A tyrosine on one helix of the target, an archaeal sulfotransferase domain-containing protein, lay against both helices of a 68-residue minibinder.

Target sequence: MADSRLNFFLHFRKAGGTRIVNLAIANGETLWPRHDNGKPCDESGTAKNLTSMDHSTATDFFNRAIERKVSFMSAPGGKELVEAALNHPNVRTICSLRDPVRTCLSNYNYDYYLGLTNERNLTSYLLNNEYSNPFIESLLGHGNLGQREGDLVTEAVRILQQFDLLIRLGDSDSDSKIRNETGWSNFDVKSHSTSGEDKLWKIYNLISRGRLIRALELMSEKKRGNLQDVPPHSIEHDSELMKRLFEND

Starting binder: SEKKKKFLKFLEEELAEANEEYSKYIKKMEEDDEDDEEMFKEMDKLWEMMLVLAKMIEKLEKELKKEE

Predicted complex (target, then binder):
């Protein structure tokens, strides 16, 4: 009998998630009819707000997805949603992680080239708690790290260690771990994500020449990020998380 | 002014081509999480070219409007 479990992918931004979504598609998983890189959308194409669901609402959502024969979905975070997935007998949990320095760099450079940040450089971008420690921020949604930092890292480790599949981008055994857990056998991946086309369209279809010139000039006042621009303390909790998950075996 | 209108159309086509190439790189950034320095250099060149073209188009549009 085919495994009918719903694959729930905790899709942290710029941590290898697009490849996982493309693998799911290439191996015949059924995604929500409208999705943004695996994230379920409504009929208008707007992403559903899963990250603020309480546990019972999240459980009901997973039940509805299974009833609709959805077999793969992603979400960017939300502690209650993730815990509901972990507690659900018909849900398989998947997460991909990456070097936090490189994740922060990629987040900023993406926002830079799309004109989506008002910050002039990566260092100032990371002064905003929303962009520092991106894994813990996405999972736990904390606002004050200074007084409870050890508690938050410990909580994130507790949650992520329960995942059925936990991989680190760049590890040589990542594909074998994916194969063993999911049964996916096709790793020859082509892009099937729809999210890129919508975002590109917004930048390149400016109607007014003055608005286009203004946007281009504003981008030139900012600097592309480099690895050296990431202050170690901006990611110290995500770094400790990565050590506890992958390096203390 | 017919020469200017023809030149304006040429510049608009060049801007659209540069915009399409830039869009392909943005899509690649969404599909691949690795930062590619050579790709970024090409994107920077395209951005500079789009700015130059947009300014030339704006100047030419203003000149054509004054000739009305």
């Amino acid at each position: 009998m085919a495994d009918s479990r719903l694959n729930f992918f905790l899709h942290f931004r710029k941590a290898g998630g697009t490849r996982i979504v493309n693998l799911a598609i290439a191996n015949g998983e059924t995604l929500w009819p409208r999705h943004d890189n695996g994230k379920p959308c409504d009929e208008s194409g707007t992403a559903k707000n899963l990250t603020s669901m309480d546990h019972s609402t999240a459980t009901d959502f997973f039940n509805r997805a299974i009833e609709r024969k959805v077999s793969f979905m992603s979400a960017p975070g939300g502690k209650e949603l993730v815990e509901a997935a972990l507690n659900h007998p018909n849900v398989r949990t998947i997460c991909s992680l990456r070097d936090p320095v490189r994740t922060c760099l990629s987040n900023y450079n993406y926002d830079y080239y799309l004109g989506l940040t008002n910050e002039r450089n990566l260092t100032s971008y990371l002064l905003n708690n929303e962009y520092s420690n991106p894994f813990i921020e996405s999972l736990l949604g904390h606002g004050n790290l200074g007084q409870r930092e050890g508690d938050l890292v410990t909580e994130a480790v507790r949650i992520l260690q329960q995942f059925d599949l936990l991989i680190r981008l760049g590890d040589s055994d990542s594909d074998s771990k994916i194969r063993n857990e999911t049964g996916w056998s096709n790793f020859d991946v082509k892009s099937h994500s729809t999210s890129g086309e919508d975002k590109l369209w917004k930048i390149y279809n400016l109607i007014s020449r003055g608005r286009l010139i203004r946007a281009l000039e504003l981008m030139s006042e900012k600097k592309r990020g480099n690895l050296q621009d990431v202050p170690p303390h901006s990611i110290e909790h995500d770094s400790e998380l990565m050590k506890r998950l992958f390096e203390n075996d | 002014s017919e020469k200017k209108k023809k030149f304006l159309k040429f510049l608009e086509e060049e801007l659209a081509e540069a915009n399409e190439e830039y869009s392909k790189y943005i899509k690649k950034m969404e599909e691949d999480d690795e930062d590619d320095e050579e790709m970024f250099k090409e994107m920077d060149k395209l951005w500079e070219m789009m700015l130059v073209l947009a300014k030339m188009i704006e100047k030419l549009e203003k000149e054509l409007k004054k000739e009305e």

That residue, Tyr113, was surrounded by the binder's Tyr22, Ile26, Met29, Phe40, Met43 and Asp44. The acidic loop between the binder's helices reached target Lys14 and Arg98, while the second helix ran along target Met219, Leu216 and Ile213 to Arg209. Binding was never measured, and every structure and outcome described here was computed.

The first trial combined N19M, Y22W and K55R, and came out behind its parent, the best design so far, in the prediction. Met19 and Trp22 both reached target Tyr204, but the hydrogen bond from binder Tyr22 to the target's Tyr113 backbone disappeared. Arg55 kept the salt bridge to target Glu217 while leaving Ile213. Either loss may have mattered, and none of the edits was kept.

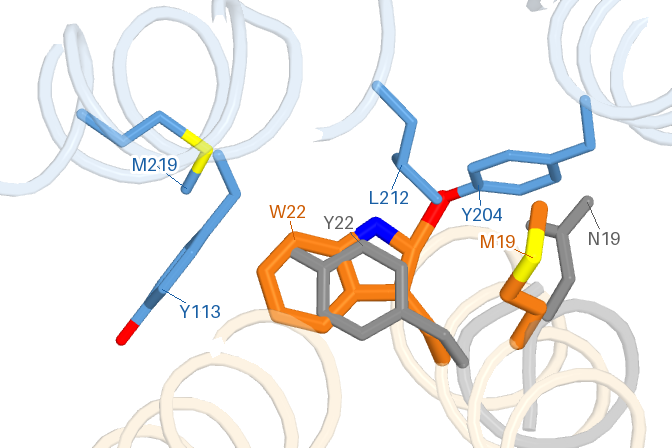
Y22W and N19M near target Tyr113 and Tyr204, with old side chains in gray, new ones in orange and target residues in blue. Throughout, dashed lines are the polar contacts of just the one model drawn; only those that persist from model to model count as bonds in the text.

W47I, the second trial, was predicted to be tolerated. Isoleucine preserved the tryptophan's contact with target Met219 and also met Tyr113, suggesting that a smaller hydrophobic side chain could serve here. With no clear gain, the parent retained Trp47.

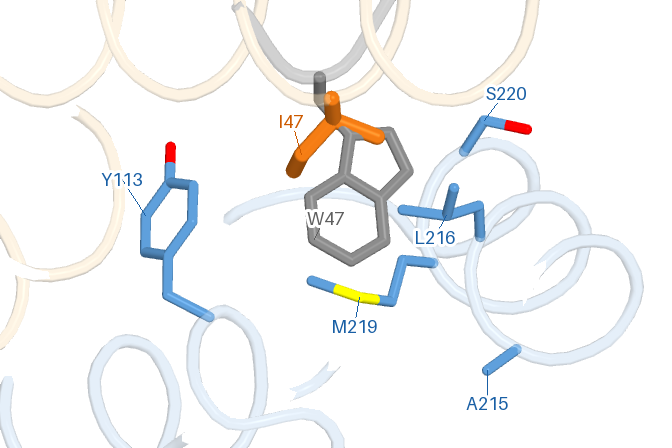
W47I beside target Tyr113, Leu216 and Met219.

The third trial, I26V with E30D and E58I, was predicted to be damaging. The shorter Val26 still touched target Leu114 and Leu200 but no longer reached Tyr113. Asp30 gave up a hydrogen bond to the backbone of target Gly196 and paired with Lys199, while Ile58 stayed against target Ile213. The cost could not be assigned to any one edit, and all were dropped.

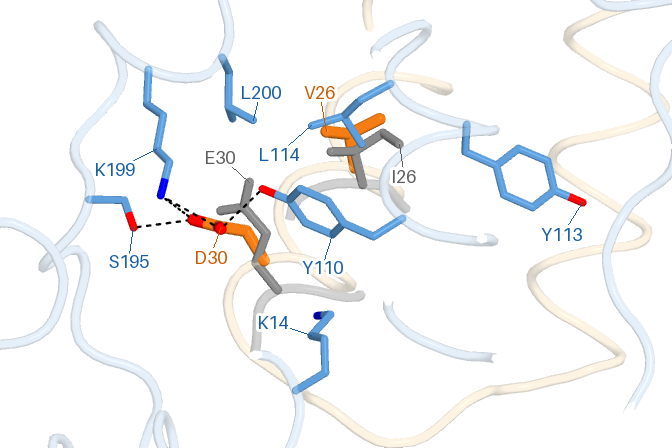
E30D and I26V among target Tyr110, Tyr113, Leu114, Lys199 and Leu200.

In the fourth trial, N19F left the prediction about level. Asn19 had only grazed target Tyr204, whereas the phenyl ring settled against Leu200, Trp201 and Tyr204. Although a ring suited this hydrophobic patch chemically, the added packing brought no clear advantage, and the starting design remained the parent.

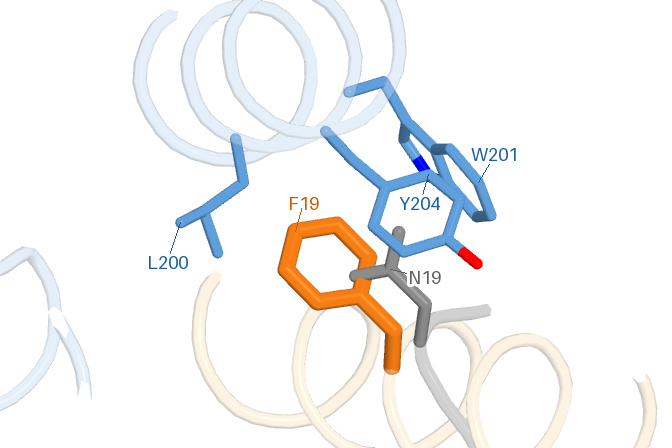
N19F with target Leu200, Trp201 and Tyr204.

The fifth trial joined N19F to E34D and I57M, and came out ahead in the prediction. Phe19 covered the same patch as before. In the binder's loop, Glu34 had hardly reached target Arg98, but Asp34 formed a salt bridge with it and a hydrogen bond to Ser106. Met57 lay against target Arg209, as the isoleucine had. Since N19F alone had been neutral, the better-placed carboxylate was a plausible contributor, though it was never tested separately. All three edits passed into the new parent.

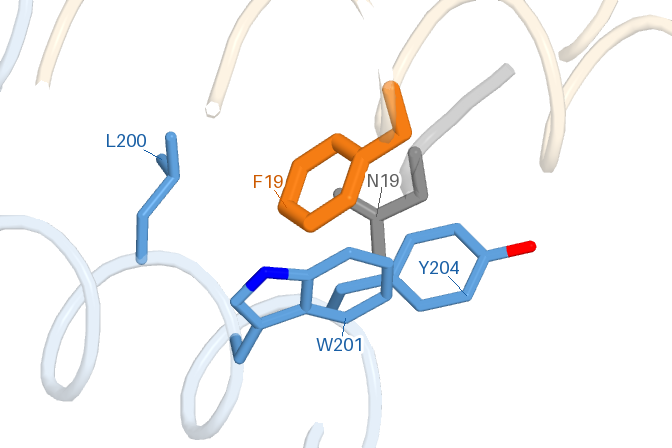
The N19F edit of this combination, facing target Leu200, Trp201 and Tyr204.

A16D, in the sixth trial, was predicted to be advantageous. Alanine had made only marginal contact with target Tyr204, and aspartate hydrogen-bonded to it. The gain probably came from engaging the hydroxyl of a tyrosine already in contact with binder Leu15 and Phe19, although binder Lys27 also acquired a hydrogen bond to target Ser191. Asp16 was carried forward.

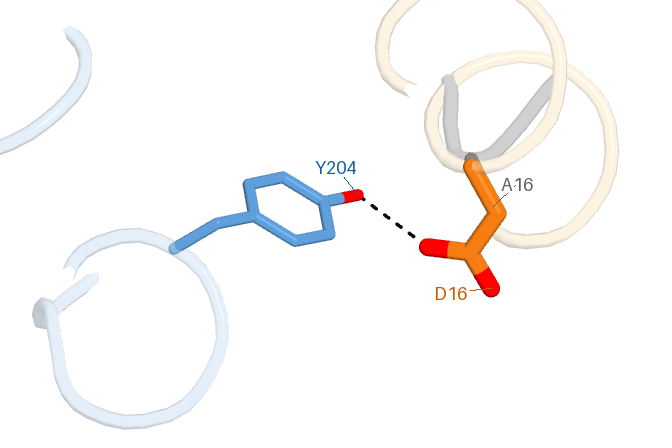
A16D next to target Tyr204.

With F19Y, E30V and K55E, the seventh trial fell far behind in the prediction. Tyr19 kept target Tyr204 but lost Leu200 and Trp201. Val30 could not reproduce the glutamate's hydrogen bonds to target Tyr110, Thr194 and the backbone of Gly196 and Glu197. Glu55 replaced a salt bridge to target Glu217 with a close approach of like charges. Each change offered a credible cause, none was isolated, and the set was discarded.

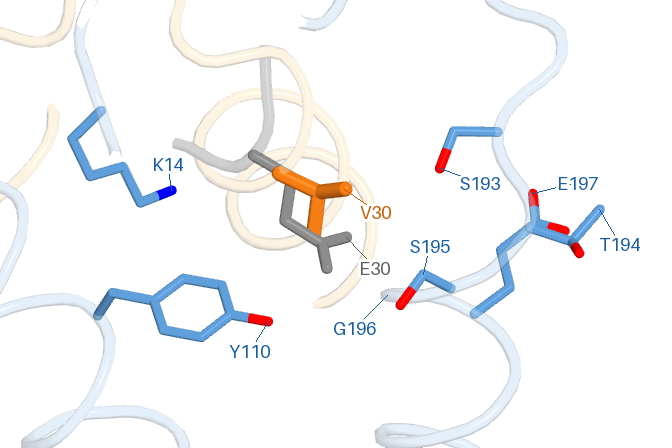
E30V amid target Tyr110, Thr194, Gly196 and Glu197.

The eighth trial, M29R, was predicted to be severely damaging and was not kept. Met29 had rested against target Asn109 and Tyr110, with its backbone hydrogen-bonded to Lys14. The arginine could not be placed reliably, so its contacts offered no explanation. A long cationic side chain may simply have been a poor match for this spot near a lysine.

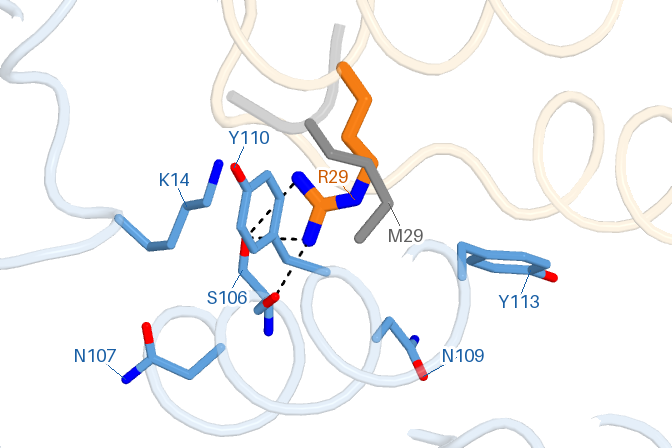
M29R near target Lys14, Asn109 and Tyr110.

F40L put the ninth trial far behind the parent in the prediction. Phe40 had spanned target Leu105, Asn109, Tyr113 and Arg224. Leucine held on to Tyr113 and Arg224 but let go of the others, and binder Glu30 also lost contacts with target Gly196 and Glu197. Hydrophobicity alone apparently could not replace the ring's reach and flat face, and Phe40 stayed.

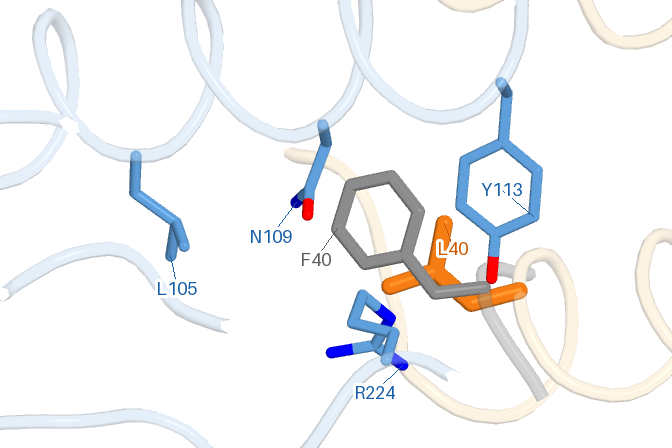
F40L among target Leu105, Asn109, Tyr113 and Arg224.

In the tenth trial, E61F was predicted to be damaging. Glu61 had formed a salt bridge with target Arg209, while phenylalanine found no lasting partner on the target. The edit seemed to exchange a useful charge pair for an unengaged ring, and it was dropped.

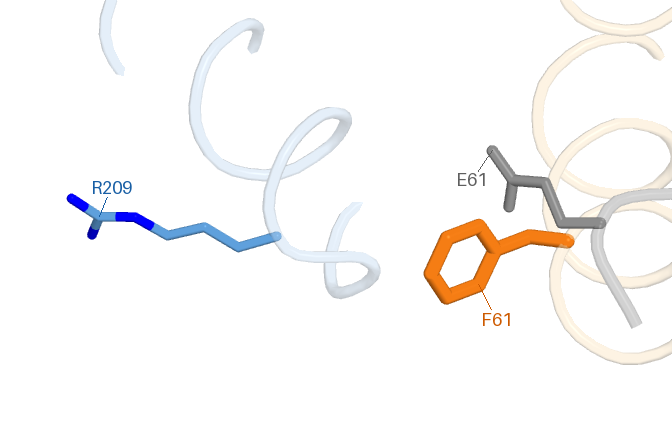
E61F and target Arg209.

The eleventh trial introduced M29E and came out far behind in the prediction. Glu29 gained a salt bridge to target Lys14 and a hydrogen bond to Ser106, but abandoned the packing against Asn109 and Tyr110. Meanwhile binder Asp32 lost its own salt bridge to Lys14, and Asp34 its bridge to target Arg98. The new acid may have competed with the loop. As either charge had fared badly here, methionine's uncharged packing looked important, and it was retained.

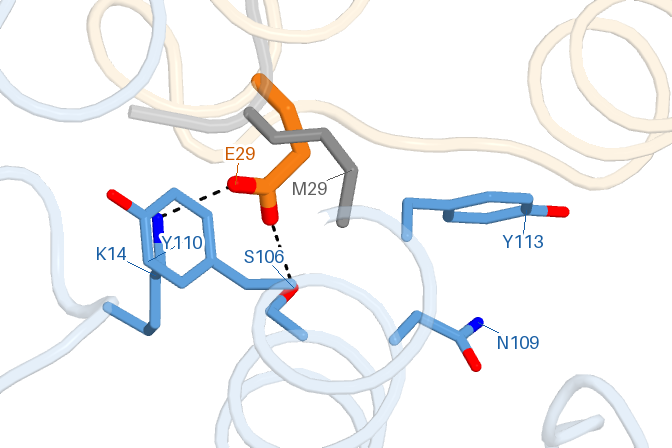
M29E beside target Lys14, Ser106, Asn109 and Tyr110.

E58Q made little difference to the prediction in the twelfth trial. Glutamine lay against target Ile213 just as glutamate had, implying that the negative charge was dispensable. The parent was unchanged.

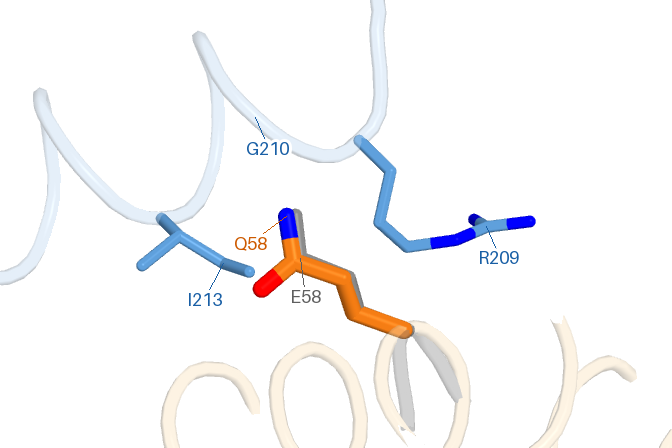
E58Q near target Arg209, Gly210 and Ile213.

The thirteenth trial, L15E, was predicted to be tolerated. Glutamate maintained the leucine's packing against target Tyr204 and added a hydrogen bond to it. Elsewhere, binder Ile26 parted from target Leu200 and binder Met50 from target Leu216, perhaps offsetting the new bond. Leu15 remained in the parent.

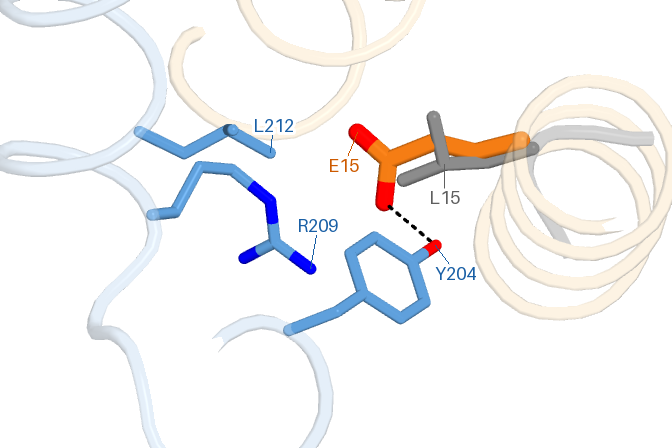
L15E with target Tyr204, Arg209 and Leu212.

A54D left the fourteenth trial behind in the prediction. Alanine's methyl group had sat against target Ile213, whereas aspartate met Leu212 instead, and binder Trp47 and Met50 lost touch with target Ser220 and Leu216, respectively. A larger, charged group probably fitted this hydrophobic stretch poorly. The edit was not adopted.

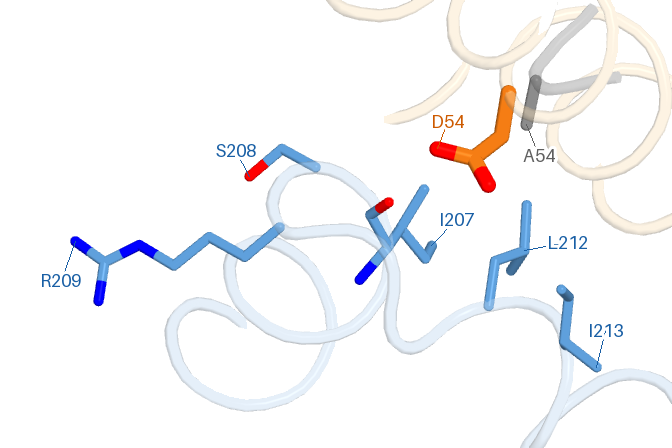
A54D facing target Leu212 and Ile213.

The fifteenth trial tested E58I alone, and it was predicted to be damaging. Isoleucine kept target Ile213 and added Arg209. Binder Met50 lost target Leu216, but that had also happened with L15E at no net cost, so the contacts did not readily explain the result. Given that glutamine was tolerated, the position may have preferred a flexible polar side chain to a branched hydrophobic one. Glu58 stayed.

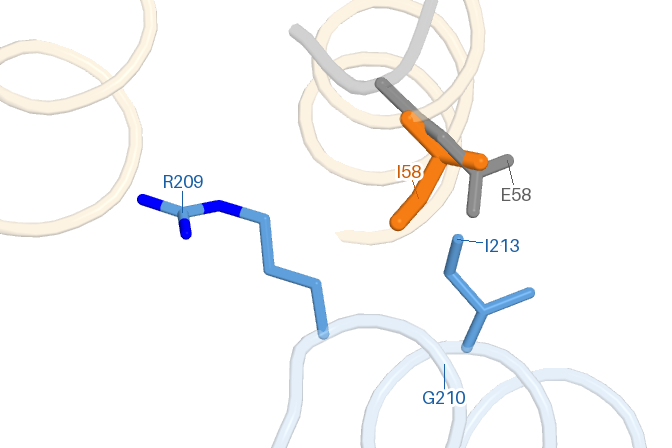
E58I near target Arg209, Gly210 and Ile213.

The best design overall was the one from the sixth trial, carrying A16D, N19F, E34D and I57M. It came out far ahead of the starting binder in the prediction, with a confidently modelled interface.

Final binder: SEKKKKFLKFLEEELDEAFEEYSKYIKKMEEDDDDDEEMFKEMDKLWEMMLVLAKMMEKLEKELKKEE

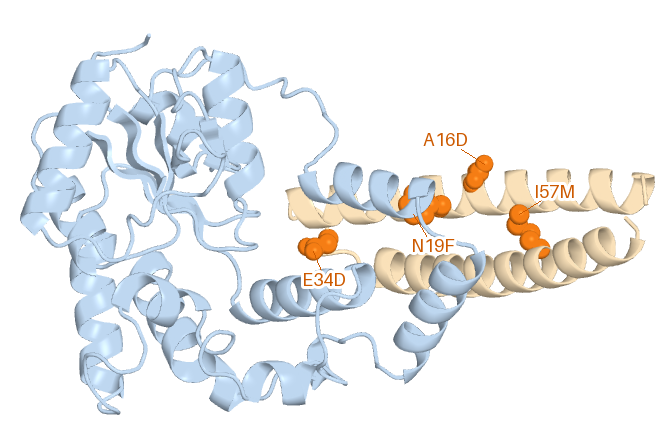
The whole final complex, with the target in pale blue, the binder in pale orange and the side chains changed from the start as orange spheres.

The predictions favored a binder that enclosed target Tyr113 and covered the adjoining helix surface, with an aromatic ring at binder position 40 and an uncharged methionine at 29. They also favored well-placed acids: Asp16 for target Tyr204, and Glu61 for target Arg209. Support for Phe19 on the target's Leu200, Trp201 and Tyr204 patch, and for Asp34 at target Arg98, came only from combined edits, as did the case for keeping binder Tyr22, Ile26, Glu30 and Lys55. Position 54 did better as a small alanine, and 58 as glutamate or glutamine, while 47 accepted isoleucine and 15 accepted glutamate. The predictions argued against either charge at binder position 29, leucine at 40, aspartate at 54, and hydrophobic replacements at 58 and 61, even where the new side chain made contacts of its own.